# A minibinder against the UPF0225 protein GCM10010123_25140

The starting design is a helical minibinder of 79 residues that meets its target, the UPF0225 protein GCM10010123_25140, through its second and third helices. All structures and binding effects here are computed estimates, not measurements.

Target: MSRRRQHRTDRAGTRPEDARPDRAGGTRPGPAGTRPGGPAGAAGPCPCGLGEPYGACCGRYHRGEPAPTAVALMRARYTAFARGDAGYLRRTWHPRTRPPRLDLDPGQEWTGLAVLATSGGGLFDAAGTVEFRARYRLGGRAGEVREHSAFARLDGQWLYVDGS

Starting design: SEEEERIHREMIREVKAFLREFRRFIRENPDDVQARNMLRMLTIMLRSYEGSDDPDERRVIRRLMREAMEEIRRYMASQ

Predicted structure:
Amino acid sequence: MSRRRQHRTDRAGTRPEDARPDRAGGTRPGPAGTRPGGPAGAAGPCPCGLGEPYGACCGRYHRGEPAPTAVALMRARYTAFARGDAGYLRRTWHPRTRPPRLDLDPGQEWTGLAVLATSGGGLFDAAGTVEFRARYRLGGRAGEVREHSAFARLDGQWLYVDGS
Amino acid sequence: SEEEERIHREMIREVKAFLREFRRFIRENPDDVQARNMLRMLTIMLRSYEGSDDPDERRVIRRLMREAMEEIRRYMASQ
């Protein structure tokens, strides 16, 4: 769910996450102490679903540690969506494909992530793909995004390229 | 805890010993770009591990470093 949200749409329950109808781009980490959809800070469970506290999991990548694999980056980006962290999303987007504006929808609550398949993207690969399903609620309705996302390493760092 | 610090020191020592062996492999294979990338990544992991005081972070990074060392060993054996 990388960019605005793709696909169904905005939609009977789907969304290009990523965004679509509404949100102001690049919002808001500041206004509230805890992001919408985020649990308690660093000690709470990481939204990505691996069973570790946020601070020991995706939070390490949000603080600047490079994600070691494409799937780790994808989980860190999902967690950034769930926490409203547009800055992380922009800085981990490949420059060739990064949109000029990223609009996150503050009403979209991300509720689960499942990794469905990967190809390449390992600790020492230069490229890879991750297919995932991310579930959300928006306006009282449940929805989901399914994306087959491409990742590439640039200057030693995994970056999101695009998805279908 | 003292147990946590002992585990931390022992892991650092283990990874440093592994890196010494891997650097020898790299000297014997100077055109191997993949080996240099592997060295860079494991070195970054070790620095992150050395700087961590959080037991949960340490546990997660230990797992990553063990996976990386295992992949590097398989890579070296395949050359």

Binder helix 2 lies across the target's loop residues Glu65, Pro66, Pro68 and Phe124. Helix 3 begins at a charged patch around the target's Glu52, Arg60 and Arg63, then runs on to target Leu123 and Phe124. Each trial mutates the template, meaning the best design so far.

## Trial 1: Arg63Met

Binder Arg63, on helix 3, only grazes target Glu52. Arg63Met appears highly detrimental to predicted binding. Methionine finds no stable partner, and binder Met41 loses contact with target Pro68. Even a loosely held positive charge may be useful beside this glutamate.

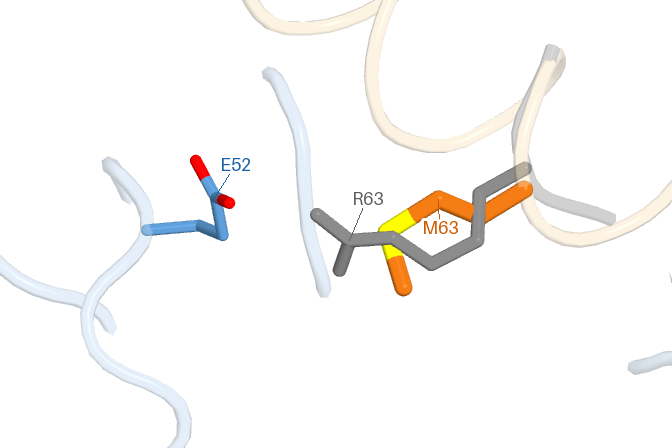
Arg63Met near target Glu52, with the old side chain in gray, the new one in orange and target residues in blue. Dashes in these pictures mark polar contacts in a single prediction; some don't hold up in repeat predictions, and the text doesn't count them.

## Trial 2: Gln34Pro

Binder Gln34, early in helix 2, hydrogen-bonds to the backbone of target Phe124. The Gln34Pro variant gives a predicted gain in affinity and becomes the template. Proline rests against Phe124, and binder Met41 picks up target Pro66. Proline is often comfortable near the start of a helix, and its rigid ring may seat this end well enough to outweigh the lost bond.

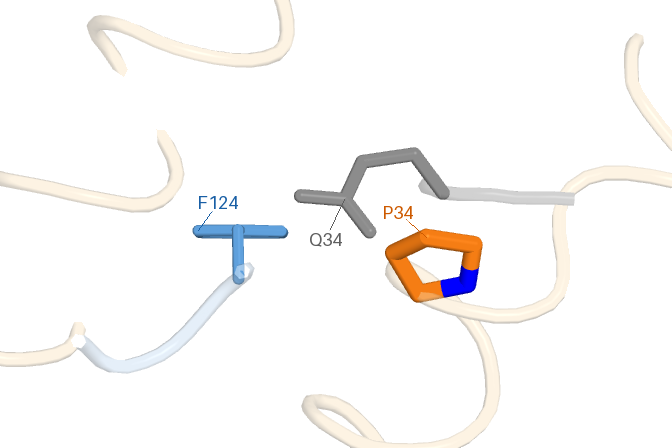
Gln34Pro beside target Phe124.

## Trial 3: Glu57Asp

Binder Glu57 lies against target Ala56 and Arg60 and forms a salt bridge with target Arg63. The predicted effect of Glu57Asp is a large reduction in binding. The variant has no reliable placement on the target. Aspartate keeps the charge but is one carbon shorter, so reach probably matters.

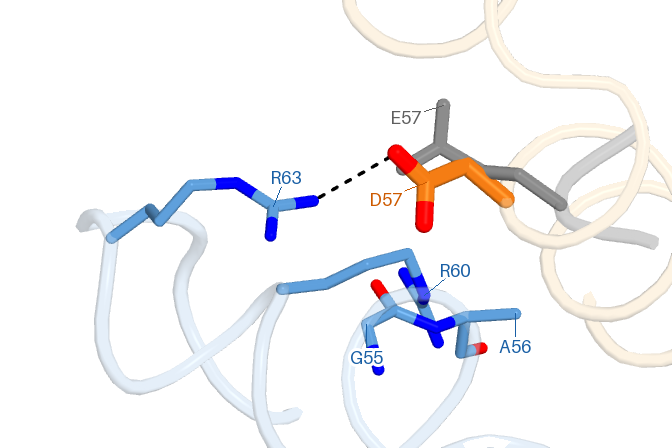
Glu57Asp with target Gly55, Ala56, Arg60 and Arg63.

## Trial 4: Glu57Gln

The same glutamate, paired with target Arg63, now becomes its amide. Applied to the template, Glu57Gln is predicted to strongly disfavor binding. The docking is again uncertain. Glutamine keeps the length without the charge, so the two substitutions together suggest that this site needs both.

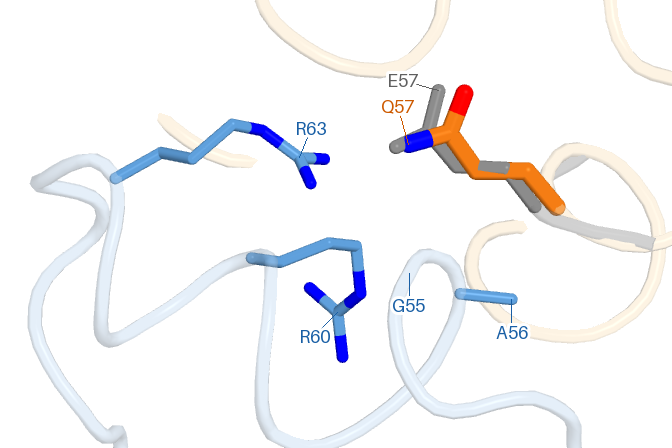
Glu57Gln, overlaid on the template's pose, with target Gly55, Ala56, Arg60 and Arg63.

## Trial 5: Arg59Asn

Binder Arg59, on helix 3, forms a salt bridge with target Glu52. In the Arg59Asn variant, the modelled interaction is greatly weakened. Asparagine holds no lasting contact with the target, presumably because it is too short and lacks the complementary charge.

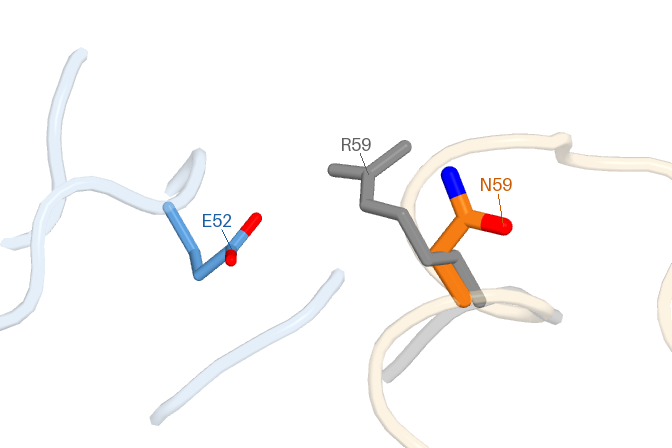
Arg59Asn near target Glu52.

## Trial 6: Pro34Leu

The template's Pro34 sits against target Phe124. With Pro34Leu, predicted binding falls far below the template's. No dependable pose emerges, so contacts cannot explain the drop, but hydrophobicity alone evidently does not reproduce what proline offers.

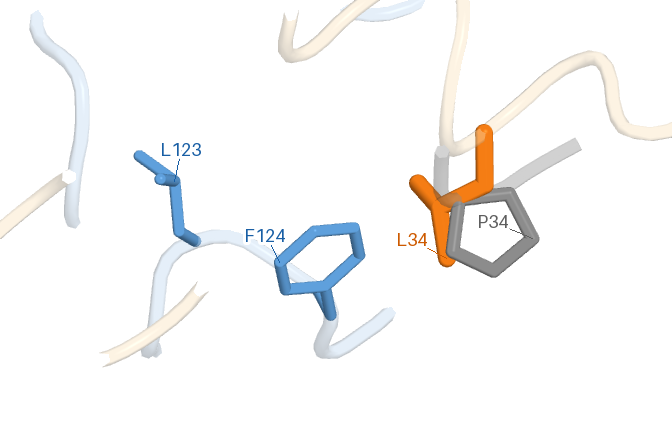
Pro34Leu with target Leu123 and Phe124.

## Trial 7: Arg59Lys

Here lysine replaces the binder arginine that pairs with target Glu52. Arg59Lys appears very damaging to predicted binding, and the variant's position is unresolved. Lysine keeps the charge but offers fewer hydrogen-bonding options than arginine, which may matter on this template.

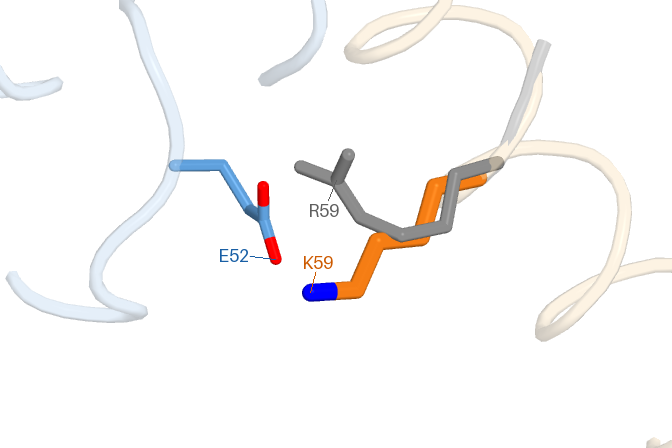
Arg59Lys near target Glu52.

## Trial 8: Val60Ala

Binder Val60, on helix 3, nestles against target Glu52. Val60Ala brings a large predicted loss of affinity. The complex cannot be modelled with confidence. Removing two methyl groups plausibly leaves a gap beside the salt bridge from binder Arg59.

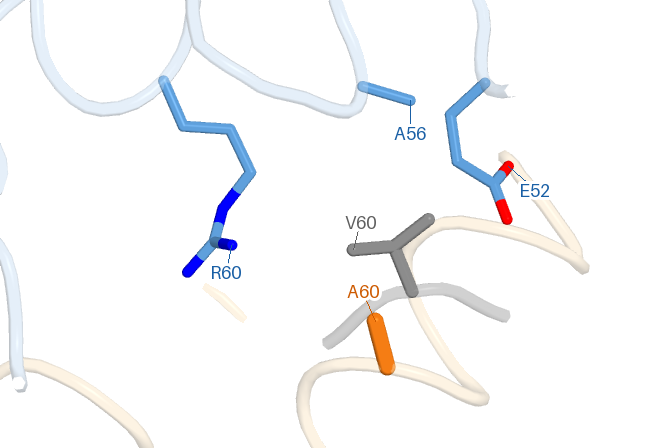
Val60Ala with target Glu52, Ala56 and Arg60.

## Trial 9: Ala35Leu

Binder Ala35, on helix 2, has only marginal contact with target Phe124. The predicted effect of Ala35Leu is neutral, and the mutation is not kept. Leucine likewise just brushes the ring, suggesting a peripheral position where extra bulk buys little.

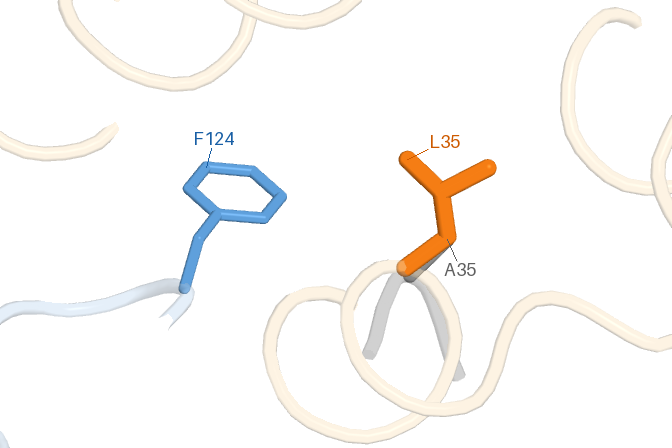
Ala35Leu near target Phe124.

## Trial 10: Ile61Leu

Binder Ile61, on helix 3, leans on target Arg60. Ile61Leu is predicted to disfavor binding heavily. Leucine still touches Arg60, and binder Arg40 even gains a hydrogen bond to the backbone of target Asp155. These contacts do not account for the loss, though isoleucine's branching may fit better.

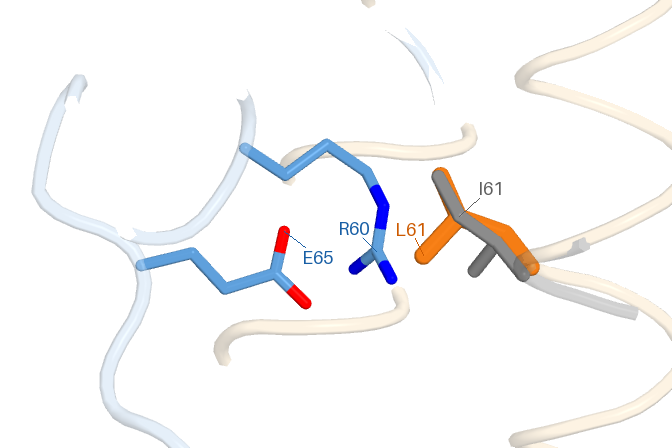
Ile61Leu with target Arg60 and Glu65.

## Trial 11: Leu64Phe

Binder Leu64 lightly touches the target's helical residues Arg60 and Tyr61. In the Leu64Phe variant, the computed interaction is much weaker. Phenylalanine makes fuller contact with Arg60, so the loss has no obvious source. The rigid ring may crowd its neighbors.

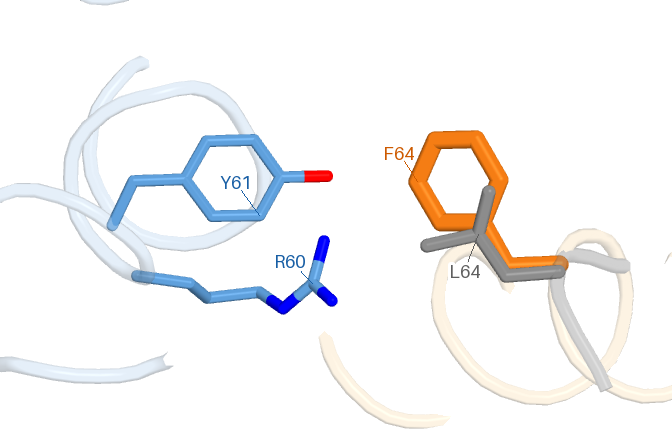
Leu64Phe with target Arg60 and Tyr61.

## Trial 12: Pro34Trp

Tryptophan now replaces the binder proline that rests on target Phe124. With Pro34Trp, predicted binding is sharply down. No clear docking arrangement is found. As with leucine, a larger hydrophobic surface does not seem to substitute for proline's shape and backbone restraint.

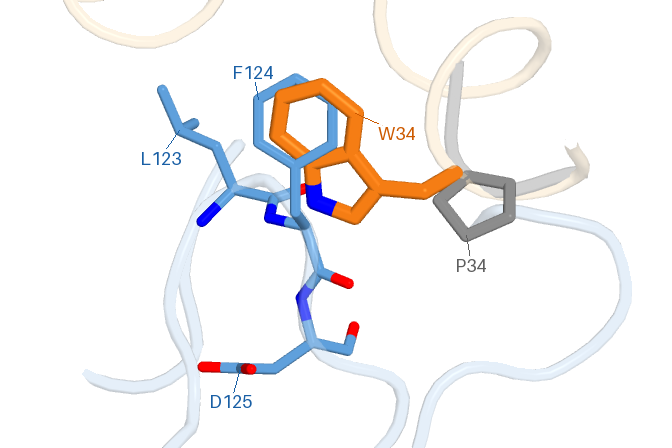
Pro34Trp, overlaid on the template's pose, with target Leu123, Phe124 and Asp125.

## Trial 13: Tyr75Asn

Binder Tyr75, late in helix 3, lies against target Phe124. Tyr75Asn appears severely detrimental to predicted binding. The variant's placement is unreliable, but a small polar amide is probably a poor replacement for an aromatic ring against phenylalanine.

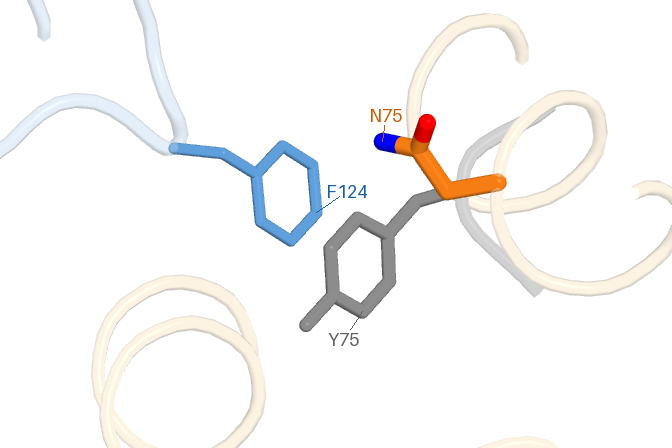
Tyr75Asn, overlaid on the template's pose, beside target Phe124.

## Trial 14: Arg59Met

Binder Arg59, the partner of target Glu52, is exchanged for a long, uncharged side chain. Arg59Met yields a steep predicted loss of affinity. Methionine only skims Glu52, suggesting that length cannot stand in for the salt bridge.

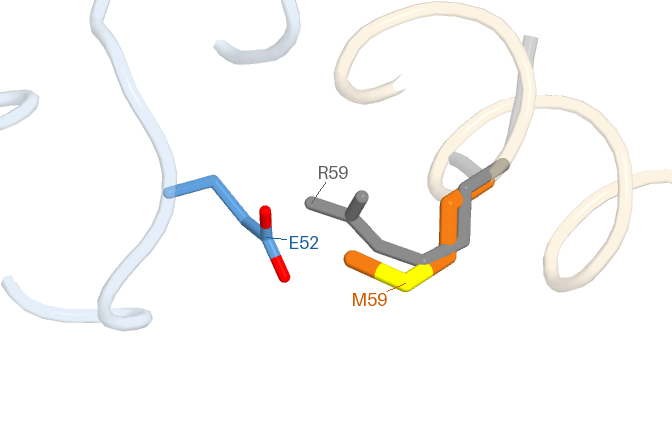
Arg59Met near target Glu52.

## Trial 15: Met38Pro

Binder Met38, on helix 2, contacts target Leu123 and Phe124. The predicted effect of Met38Pro is an improvement, and this variant becomes the template. Proline keeps both contacts. Its binder neighbor Asn37 now hydrogen-bonds to the backbone of target Leu123 and to target Arg153, and also rests against that arginine. Proline usually disrupts a helix, but here a local bend or the smaller side chain may let Asn37 approach.

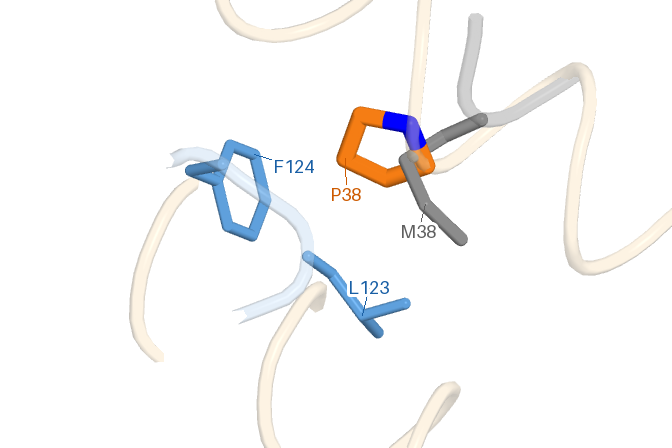
Met38Pro with target Leu123 and Phe124.

## Trial 16: Pro34Arg

In the new template, binder Pro34 only glances off target Phe124. Pro34Arg is predicted to be binding-neutral and is not adopted. Arginine lies against Phe124 and forms a salt bridge with target Asp125. These contacts may offset the loss of proline, or position 34 may matter less with Pro38 present.

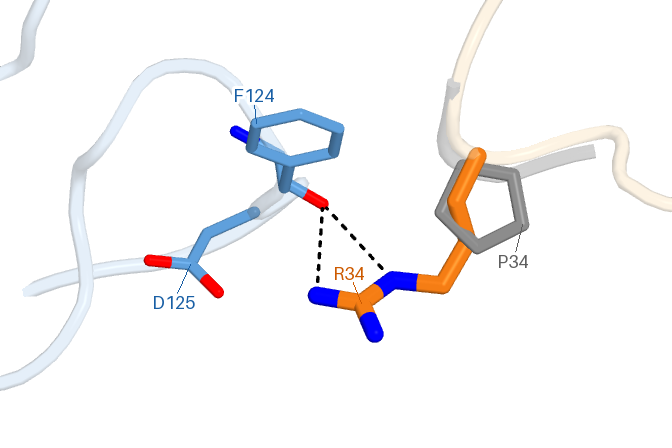
Pro34Arg with target Phe124 and Asp125.

## Trial 17: Arg59Lys

Binder Arg59 still pairs with target Glu52, and lysine is tried again, now alongside Pro38. In this Arg59Lys variant, the predicted interaction is preserved, and the template stays unchanged. Lysine maintains the salt bridge. Since the same mutation fared badly in trial 7, the added contacts on helix 2 may have made the interface more forgiving.

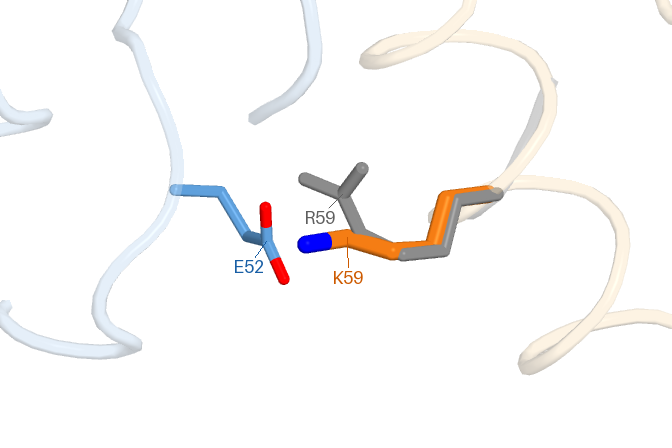
Arg59Lys on the Pro38 template, beside target Glu52.

## What this target wants from a binder

The best design carries Gln34Pro and Met38Pro. Its predicted binding is far better than that of the starting design, and its interface is modelled with confidence.

Final design: SEEEERIHREMIREVKAFLREFRRFIRENPDDVPARNPLRMLTIMLRSYEGSDDPDERRVIRRLMREAMEEIRRYMASQ

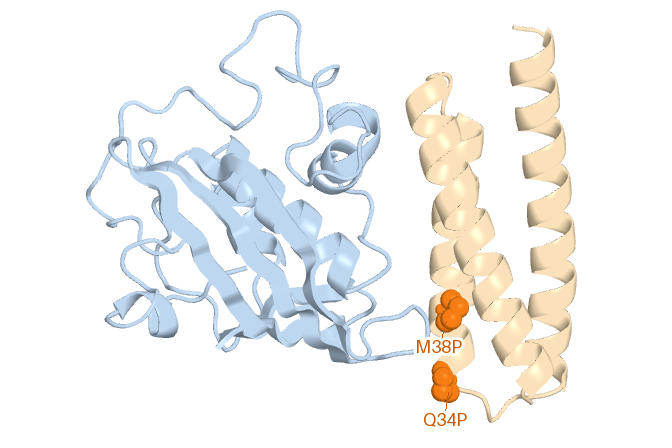
The final complex, with the target in pale blue, the binder in pale orange and the side chains changed by Gln34Pro and Met38Pro as orange spheres.

Around target Leu123 and Phe124, the predictions favor compact prolines at binder positions 34 and 38 and an aromatic ring at 75. Binder Asn37 adds hydrogen bonds, while Glu71 and Ile72 help cover this loop. Nearby, binder Met41, Ile44 and Met45 cover the target's Pro66 and Pro68, with binder Ser48 hydrogen-bonding to target Glu65 and binder Arg40 to the backbone of target Gly156. Of these residues, only those at 34, 38 and 75 are tested directly.

At the charged patch, the predictions favor glutamate at binder position 57, facing target Arg63, and positive side chains at 59 and 63, both of which pair with target Glu52 in the final model. Arginine is the safer choice at 59, as lysine is tolerated only with Pro38. Among these charges, the binder's Val60, Ile61 and Leu64 each outperform the alternative tried.

The models argue against removing these charges, shortening binder residues 57 or 60, putting phenylalanine at 64, or replacing the ring at 75 with a small polar group. Leucine and tryptophan at 34 also fare poorly, though both are tested only without Pro38. An added contact does not by itself bring a predicted gain, and even a conservative mutation can depend on the rest of the binder.